Scientist: The target is a TFIIB-type domain-containing protein from Pyrobaculum.

Target sequence: MVCPKCGSRDIVLLPTNEYVCKKCGYKWPMPQPDYMWIETEVKKAKLFEKFIDAPVENCEELLAQLLKELDEKNAKLLAAKILMQRAERRKLTATELKKLYEDAERCLQ

Starting minibinder: SEREERREKYSNELLILSVLFLALDPDEESLERILVFLEHEYNIAAGYREEIEEDPDDSEEELEKVEKRMKELEKGMNFLEKGIAKLQ

Co-folded model of the target and the binder:
Amino acid sequence: MVCPKCGSRDIVLLPTNEYVCKKCGYKWPMPQPDYMWIETEVKKAKLFEKFIDAPVENCEELLAQLLKELDEKNAKLLAAKILMQRAERRKLTATELKKLYEDAERCLQ
Amino acid sequence: SEREERREKYSNELLILSVLFLALDPDEESLERILVFLEHEYNIAAGYREEIEEDPDDSEEELEKVEKRMKELEKGMNFLEKGIAKLQ
Repeated sequence: MVCPKCGSRDIVLLPTNEYVCKKCGYKWPMPQPDYMWIETEVKKAKLFEKFIDAPVENCEELLAQLLKELDEKNAKLLAAKILMQRAERRKLTATELKKLYEDAERCLQ
Repeated sequence: SEREERREKYSNELLILSVLFLALDPDEESLERILVFLEHEYNIAAGYREEIEEDPDDSEEELEKVEKRMKELEKGMNFLEKGIAKLQ
């Protein structure tokens, strides 16, 4: 977030639900929280925790489980994120990593 | 109560969400949207704390719960602010 007047990132939230730029003093109202987006992201985080170490190994299996609770776009994105995070957490050979990243890319198609 | 349900529903989930976004290569816009949500919840809790302090009939237990929630929200906001700074 940046000050709409001067572009500074030195911003403080007031108890009145206003932001103040500490560099130029400009004030503007805090936007309303996007509660629907937040609820969806919370659900995705819970599903990530459930499936990151689950014995569901590939894109197709993950997607089948995630589609039970998420729309297609969010299910695809989360499946890819799970596979990519597994690739980062596990000690895999270069060949195994490549295959896992290719599997994650396939989820997005 | 409605306030207790809100506190329980969002406290651990928002910390988990913050960690997952930072660990999964999140974009700055998404982290800022979460930060806005946490900041809003913090001000709601602070307002509720003032109401408790002004009402002599409210319990110490309720004050402890709201102070715990404010501390958790502050931790989450600090975590997100650090994560946003790293993306810059």

All structures and outcomes here are computed predictions, with no binding measurements behind them.

Is the binder mutation Glu28Lys bad news for binding?

Colleague: Yes, predicted binding is far worse, so Glu28 stays. This glutamate in the binder's third helix only grazes the target's Met1, yet with lysine the binder can't be placed reliably. So slight a contact doesn't explain the drop.

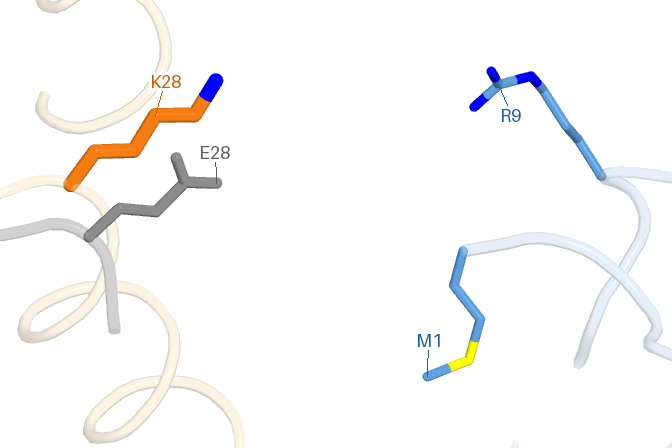
Glu28Lys with target Met1 and Arg9, showing the old side chain in gray, the new one in orange and target residues in blue. The close-ups each come from a single predicted structure, whose polar contacts are dashed; a bond that most other predictions lack is treated as absent in the text.

Scientist: Does Ser18Val make the binder bind better?

Colleague: Yes, predicted binding goes up, making this the best design so far. Serine, in the binder's second helix, has no stable partner, whereas valine rests against the target's helical Glu41 and Val42. A small nonpolar group probably suits that surface. Nearby contacts rearrange too: binder Phe21 trades target Glu41 for Lys44, and target Lys46 loses its salt bridge with binder Glu13 but meets binder Leu14.

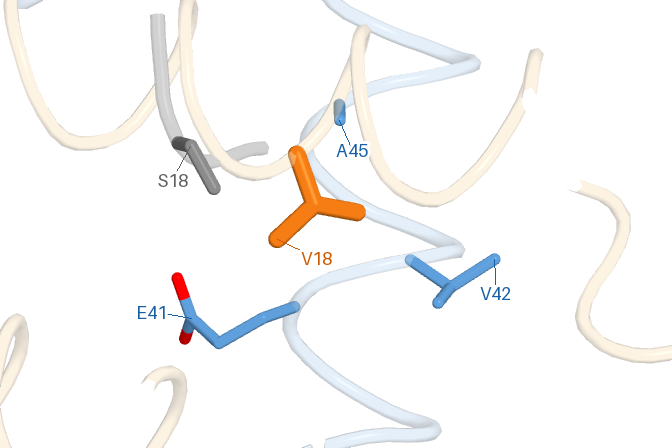
Ser18Val with target Glu41, Val42 and Ala45, the old binder overlaid on the new pose.

Scientist: If that design also carried Glu39Phe, would binding get stronger?

Colleague: No, it is predicted to weaken, so Glu39 stays. From the third helix, glutamate lies against the target's strand residues Leu13 and Tyr19 and hydrogen-bonds to Tyr19. Phenylalanine keeps only the packing with Tyr19, and binder Glu32 and Asn43 lose hydrogen bonds to the target's backbone. A likely problem is that the ring offers the tyrosine no polar partner.

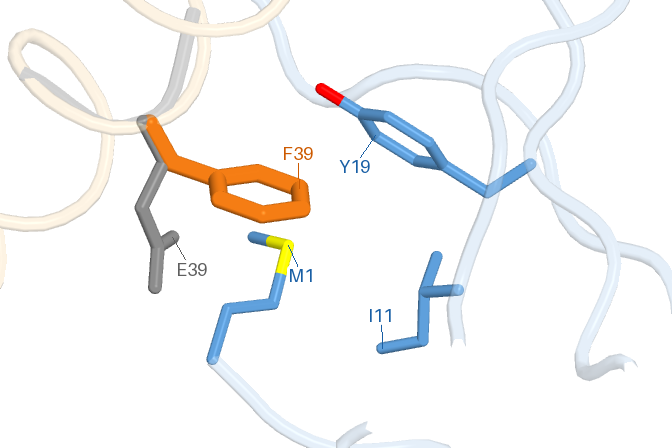
Glu39Phe with target Met1, Ile11 and Tyr19, the old binder overlaid on the new pose.

Scientist: Does Leu14Glu hurt binding?

Colleague: No, it helps in the prediction, and joins Ser18Val in the best design so far. Leucine, in the second helix, leans on the target's Lys46. Glutamate keeps that contact and adds a salt bridge, while binder Tyr10 gains contact with target Val42. The charge pairing plausibly outweighs the links that binder Lys9 and Tyr10 lose to the target's Glu39.

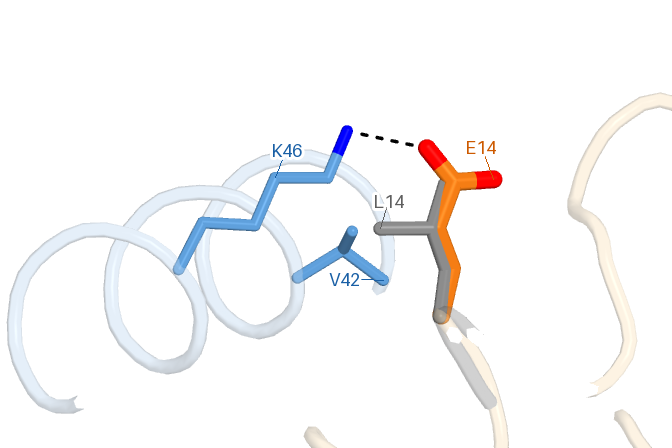
Leu14Glu with target Val42 and Lys46.

Scientist: Does Ser30Val improve binding?

Colleague: No, predicted binding stays about the same, and Ser30 is kept. Either side chain sits against the target's Trp37 from the third helix. New contacts appear elsewhere, including a salt bridge from binder Asp25 to target Lys81, but bring no clear benefit.

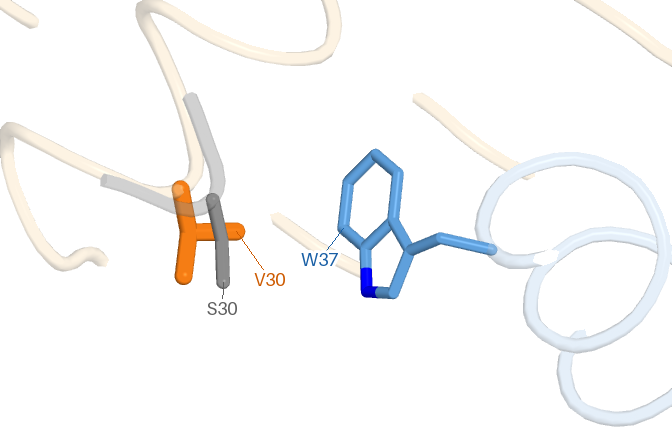
Ser30Val with target Trp37.

Scientist: With Phe21Arg, would the binder hold on more tightly?

Colleague: No, its hold is expected to weaken, so Phe21 stays. This second-helix ring nestles among the target's Lys44, Ala45, Phe48, Leu78 and Lys81, with a backbone hydrogen bond to Lys81. Arginine gains a salt bridge to target Glu41, but keeps only the packing with Lys44 and Phe48, and brings its positive charge close to that lysine. Lost packing and repulsion probably both contribute.

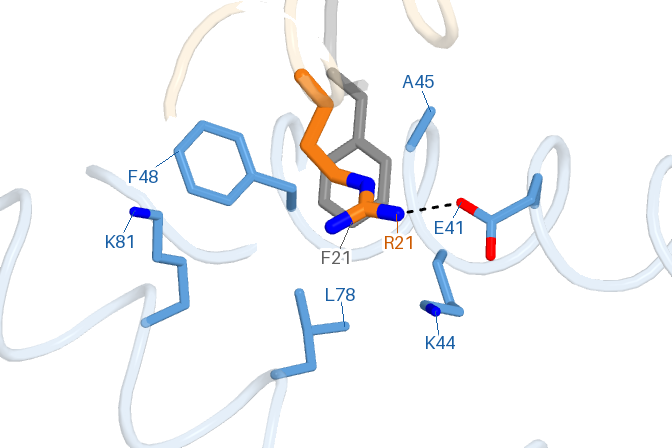
Phe21Arg with target Glu41, Lys44, Ala45, Phe48, Leu78 and Lys81.

Scientist: Is Phe79Met bad for binding?

Colleague: No, the prediction is neither better nor worse, and Phe79 remains. The position is in the binder's fourth helix, where neither residue makes lasting contact with the target.

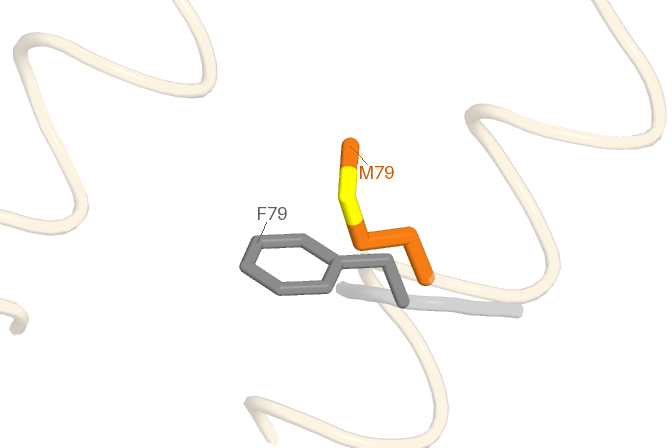
Phe79Met, with no target residue near enough to be drawn.

Scientist: Does Val18Asn give better binding?

Colleague: No, modelled binding is worse, so Val18 stays. In the best design so far, valine touches the target's Glu41, Val42 and Ala45. Asparagine finds no consistent contact, the binder shifts, and its Glu14 loses the salt bridge to target Lys46. A polar amide seems a poor substitute for valine's methyl groups on this patch.

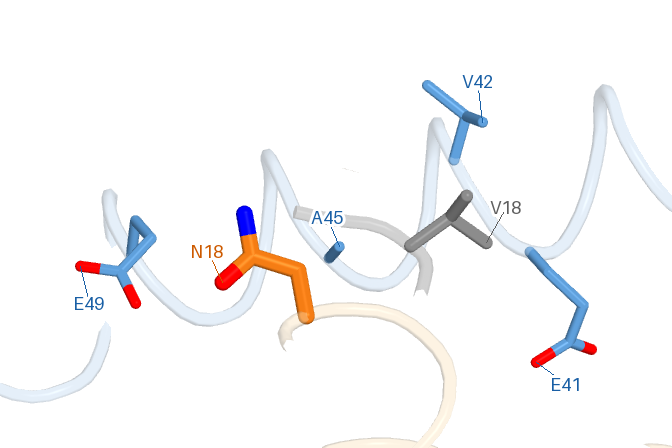
Val18Asn with target Glu41, Val42, Ala45 and Glu49.

Scientist: If the binder carried Val36Ile, would binding strengthen?

Colleague: No, it is predicted to stay much the same, so Val36 is kept. Both residues reach from the third helix to Pro31 and Pro33 in a target loop. Isoleucine's extra carbon finds no new partner.

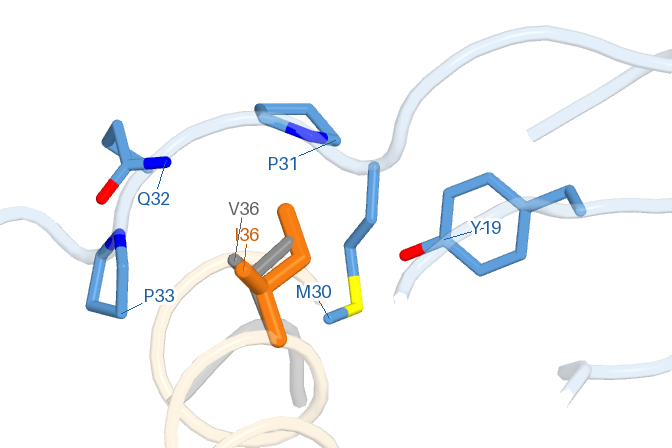
Val36Ile with target Tyr19, Met30, Pro31, Gln32 and Pro33.

Scientist: Is Glu39Asp bad news for the binder?

Colleague: No, predicted binding hardly changes, and Glu39 stays. The shorter aspartate trades target Leu13 for Met1 but still hydrogen-bonds to Tyr19. Binder Asn43 loses its contacts with target Leu14, Pro15 and Asn17 at no evident cost. Set beside the phenylalanine design, this suggests that the bond to Tyr19 matters more than those neighboring contacts.

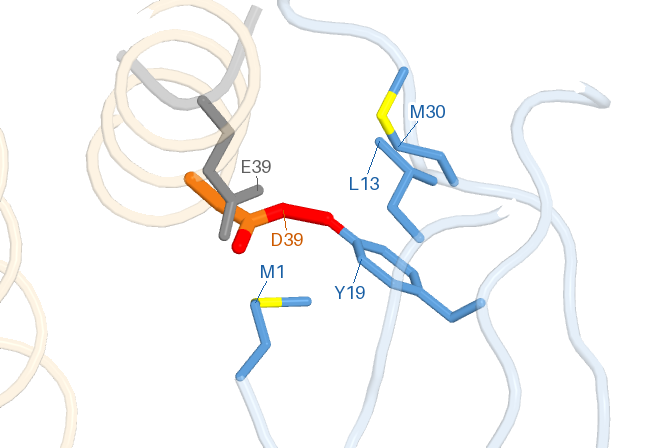
Glu39Asp with target Met1, Leu13, Tyr19 and Met30.

Scientist: Does Val18Arg make it bind better?

Colleague: No, it is predicted to bind worse, and valine is retained. Arginine gives up the packing against target Glu41, Val42 and Ala45 for a salt bridge with Glu49. The binder moves, and again its Glu14 parts from target Lys46. The new charge pair apparently can't repay those losses.

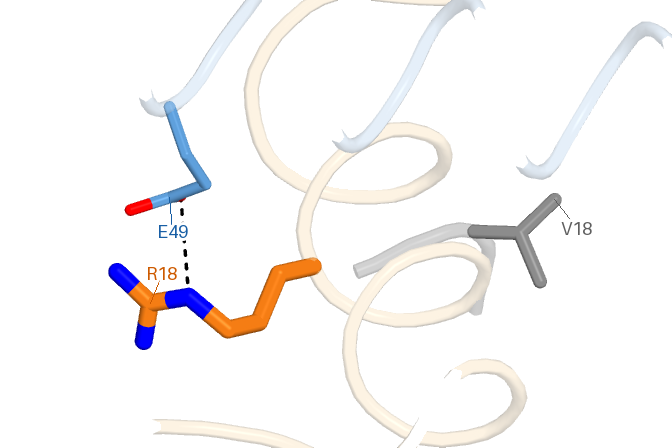
Val18Arg with target Glu49, the old binder overlaid on the new pose.

Scientist: Would binding get stronger with Phe21Tyr?

Colleague: No, it is expected to stay about level, so Phe21 remains. Tyrosine preserves the contacts with target Lys44, Ala45, Phe48, Leu78 and Lys81, along with the backbone hydrogen bond. The shared aromatic ring seems to do the work, and the hydroxyl is simply tolerated.

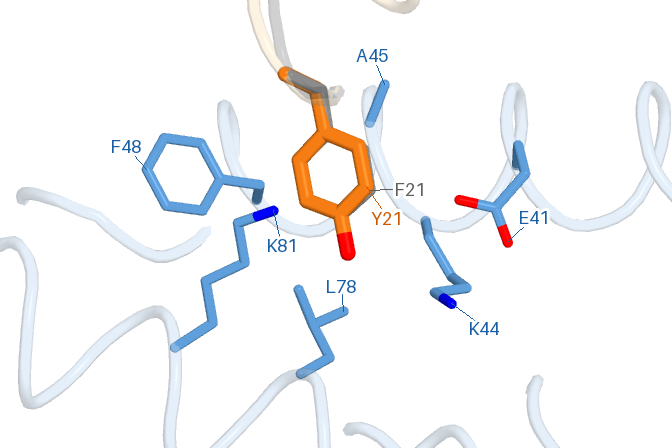
Phe21Tyr with target Glu41, Lys44, Ala45, Phe48, Leu78 and Lys81.

Scientist: Does Phe21Met harm binding?

Colleague: Yes, predicted binding falls, and the ring is kept. Methionine retains the backbone hydrogen bond and still touches target Lys44, Ala45 and Phe48, but no longer packs against Leu78 or Lys81. Binder Leu22 also loses target Trp37. Being hydrophobic appears insufficient here, and a broad, flat ring probably spans the site better than a flexible chain.

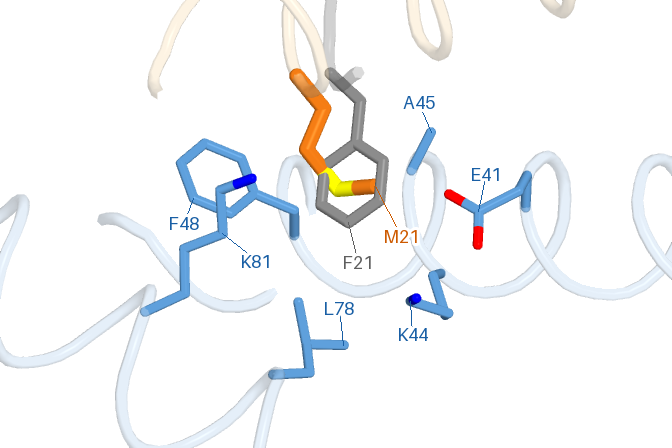
Phe21Met with target Glu41, Lys44, Ala45, Phe48, Leu78 and Lys81.

Scientist: Does Val18His raise affinity?

Colleague: No, predicted affinity drops sharply, so Val18 stays. Histidine still meets target Glu41 and Val42 but loses Ala45, and binder Leu22 comes away from target Trp37. The polar ring may be too bulky to let the helices settle together.

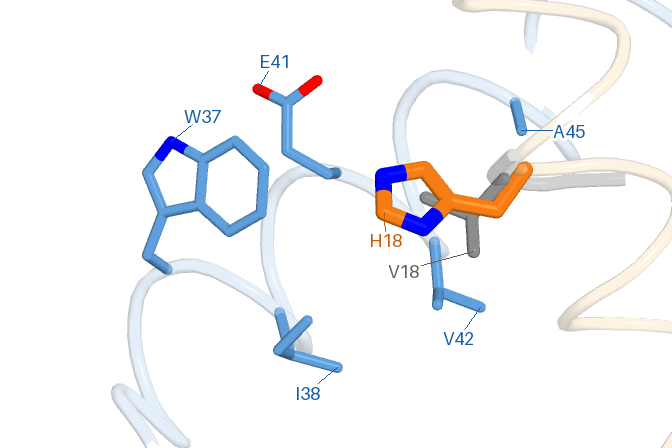
Val18His with target Trp37, Ile38, Glu41, Val42 and Ala45.

Scientist: If the binder carried Val18Tyr, would it bind more strongly?

Colleague: No, modelled binding is far weaker, and valine again remains. Of valine's target partners, tyrosine keeps only Glu41, and the contact between binder Leu22 and target Trp37 disappears here too. Together with histidine, this points to a space that fits a compact side chain but not a ring.

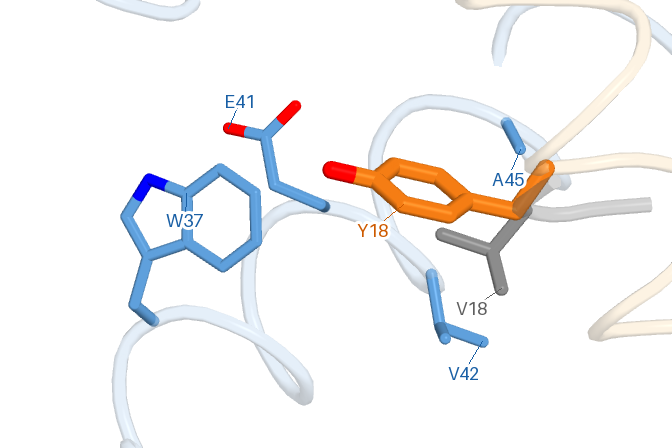
Val18Tyr with target Trp37, Glu41, Val42 and Ala45.

Scientist: Is Glu39Gln bad for binding?

Colleague: No, it's good news for predicted binding, and this becomes the best design so far. Like glutamate, glutamine lies against target Leu13 and Tyr19 and hydrogen-bonds to Tyr19, so the contacts alone don't explain the gain. One possibility is that a neutral amide with the same reach is easier to shield from water than a charged carboxylate.

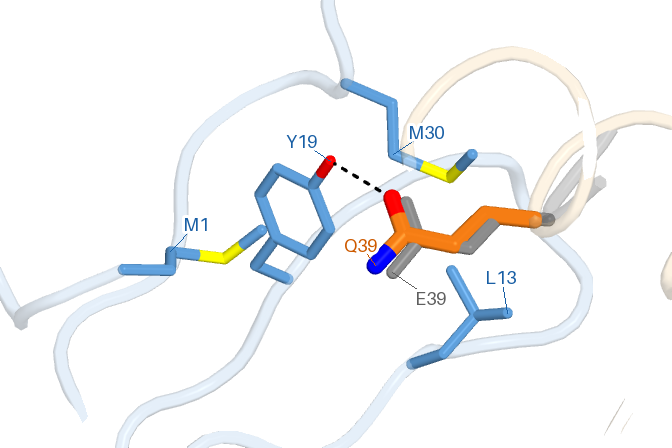
Glu39Gln with target Met1, Leu13, Tyr19 and Met30.

Scientist: Does Leu24Asn make that design bind better?

Colleague: No, computed binding is about the same, and Leu24 stays. From the second helix, leucine touches target Phe48, Lys81 and Gln85. Asparagine replaces that packing with a hydrogen bond to Gln85, which looks like an even trade.

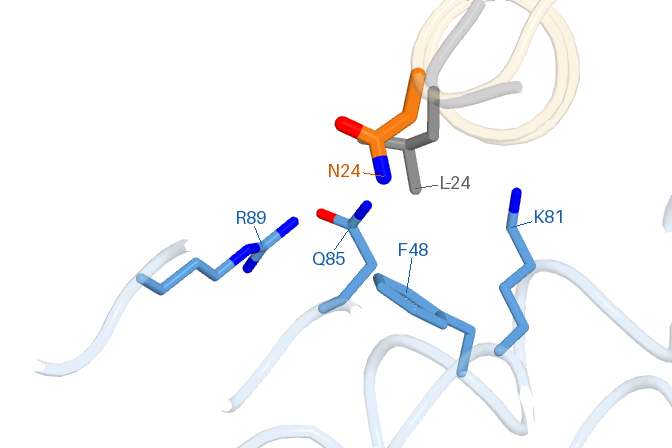
Leu24Asn with target Phe48, Lys81, Gln85 and Arg89.

Scientist: With Leu17Lys, would binding get stronger?

Colleague: No, the prediction is essentially unchanged, so Leu17 is kept. Both second-helix side chains rest against target Glu49, and lysine adds a salt bridge to it. The attraction may be offset by the cost of drawing both charges away from water.

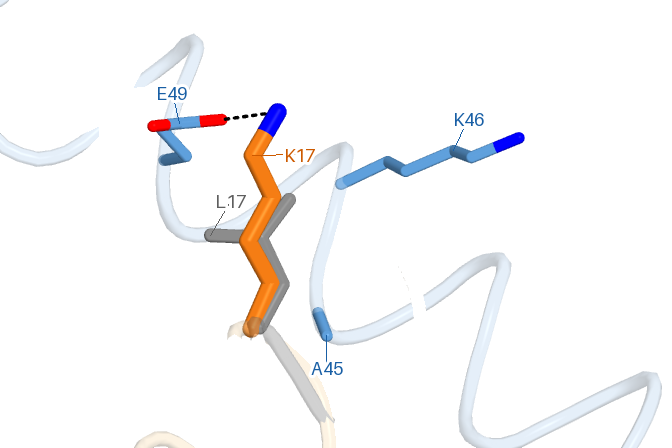
Leu17Lys with target Ala45, Lys46 and Glu49.

Scientist: Which design is best overall?

Colleague: The one carrying Leu14Glu/Ser18Val/Glu39Gln. It is predicted to bind far better than the starting design, and its interface is modelled with confidence.

Its sequence is: SEREERREKYSNEELILVVLFLALDPDEESLERILVFLQHEYNIAAGYREEIEEDPDDSEEELEKVEKRMKELEKGMNFLEKGIAKLQ

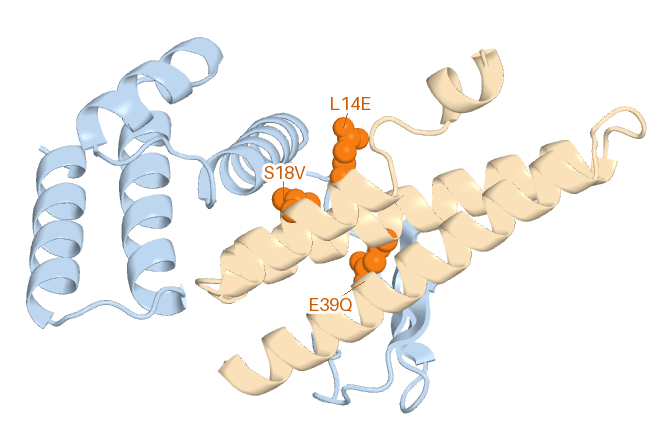
The whole final complex, with the target in pale blue, the binder in pale orange and the Leu14Glu/Ser18Val/Glu39Gln side chains as orange spheres.

Scientist: So what does this target want from a binder?

Colleague: On the binder's second helix, the predictions favor a compact nonpolar valine at 18 against target Glu41, Val42 and Ala45. They also favor phenylalanine or tyrosine at 21, reaching target Phe48, Leu78 and Lys81, and glutamate at 14 to pair with target Lys46.

On the third helix, they favor a hydrogen-bonding residue at 39 facing target Tyr19, with neutral glutamine the best of those tried. Binder Phe37, His40 and Asn43 extend this part of the interface, though no mutation tests them directly. Binder positions 17, 24, 30, 36 and 79 each tolerate the substitution tried, without benefit.

The predictions argue against asparagine, arginine and especially bulky rings at binder position 18, arginine or methionine at 21, phenylalanine at 39, and lysine at 28. A new salt bridge is not favored when it comes at the expense of the packing at 18 or 21.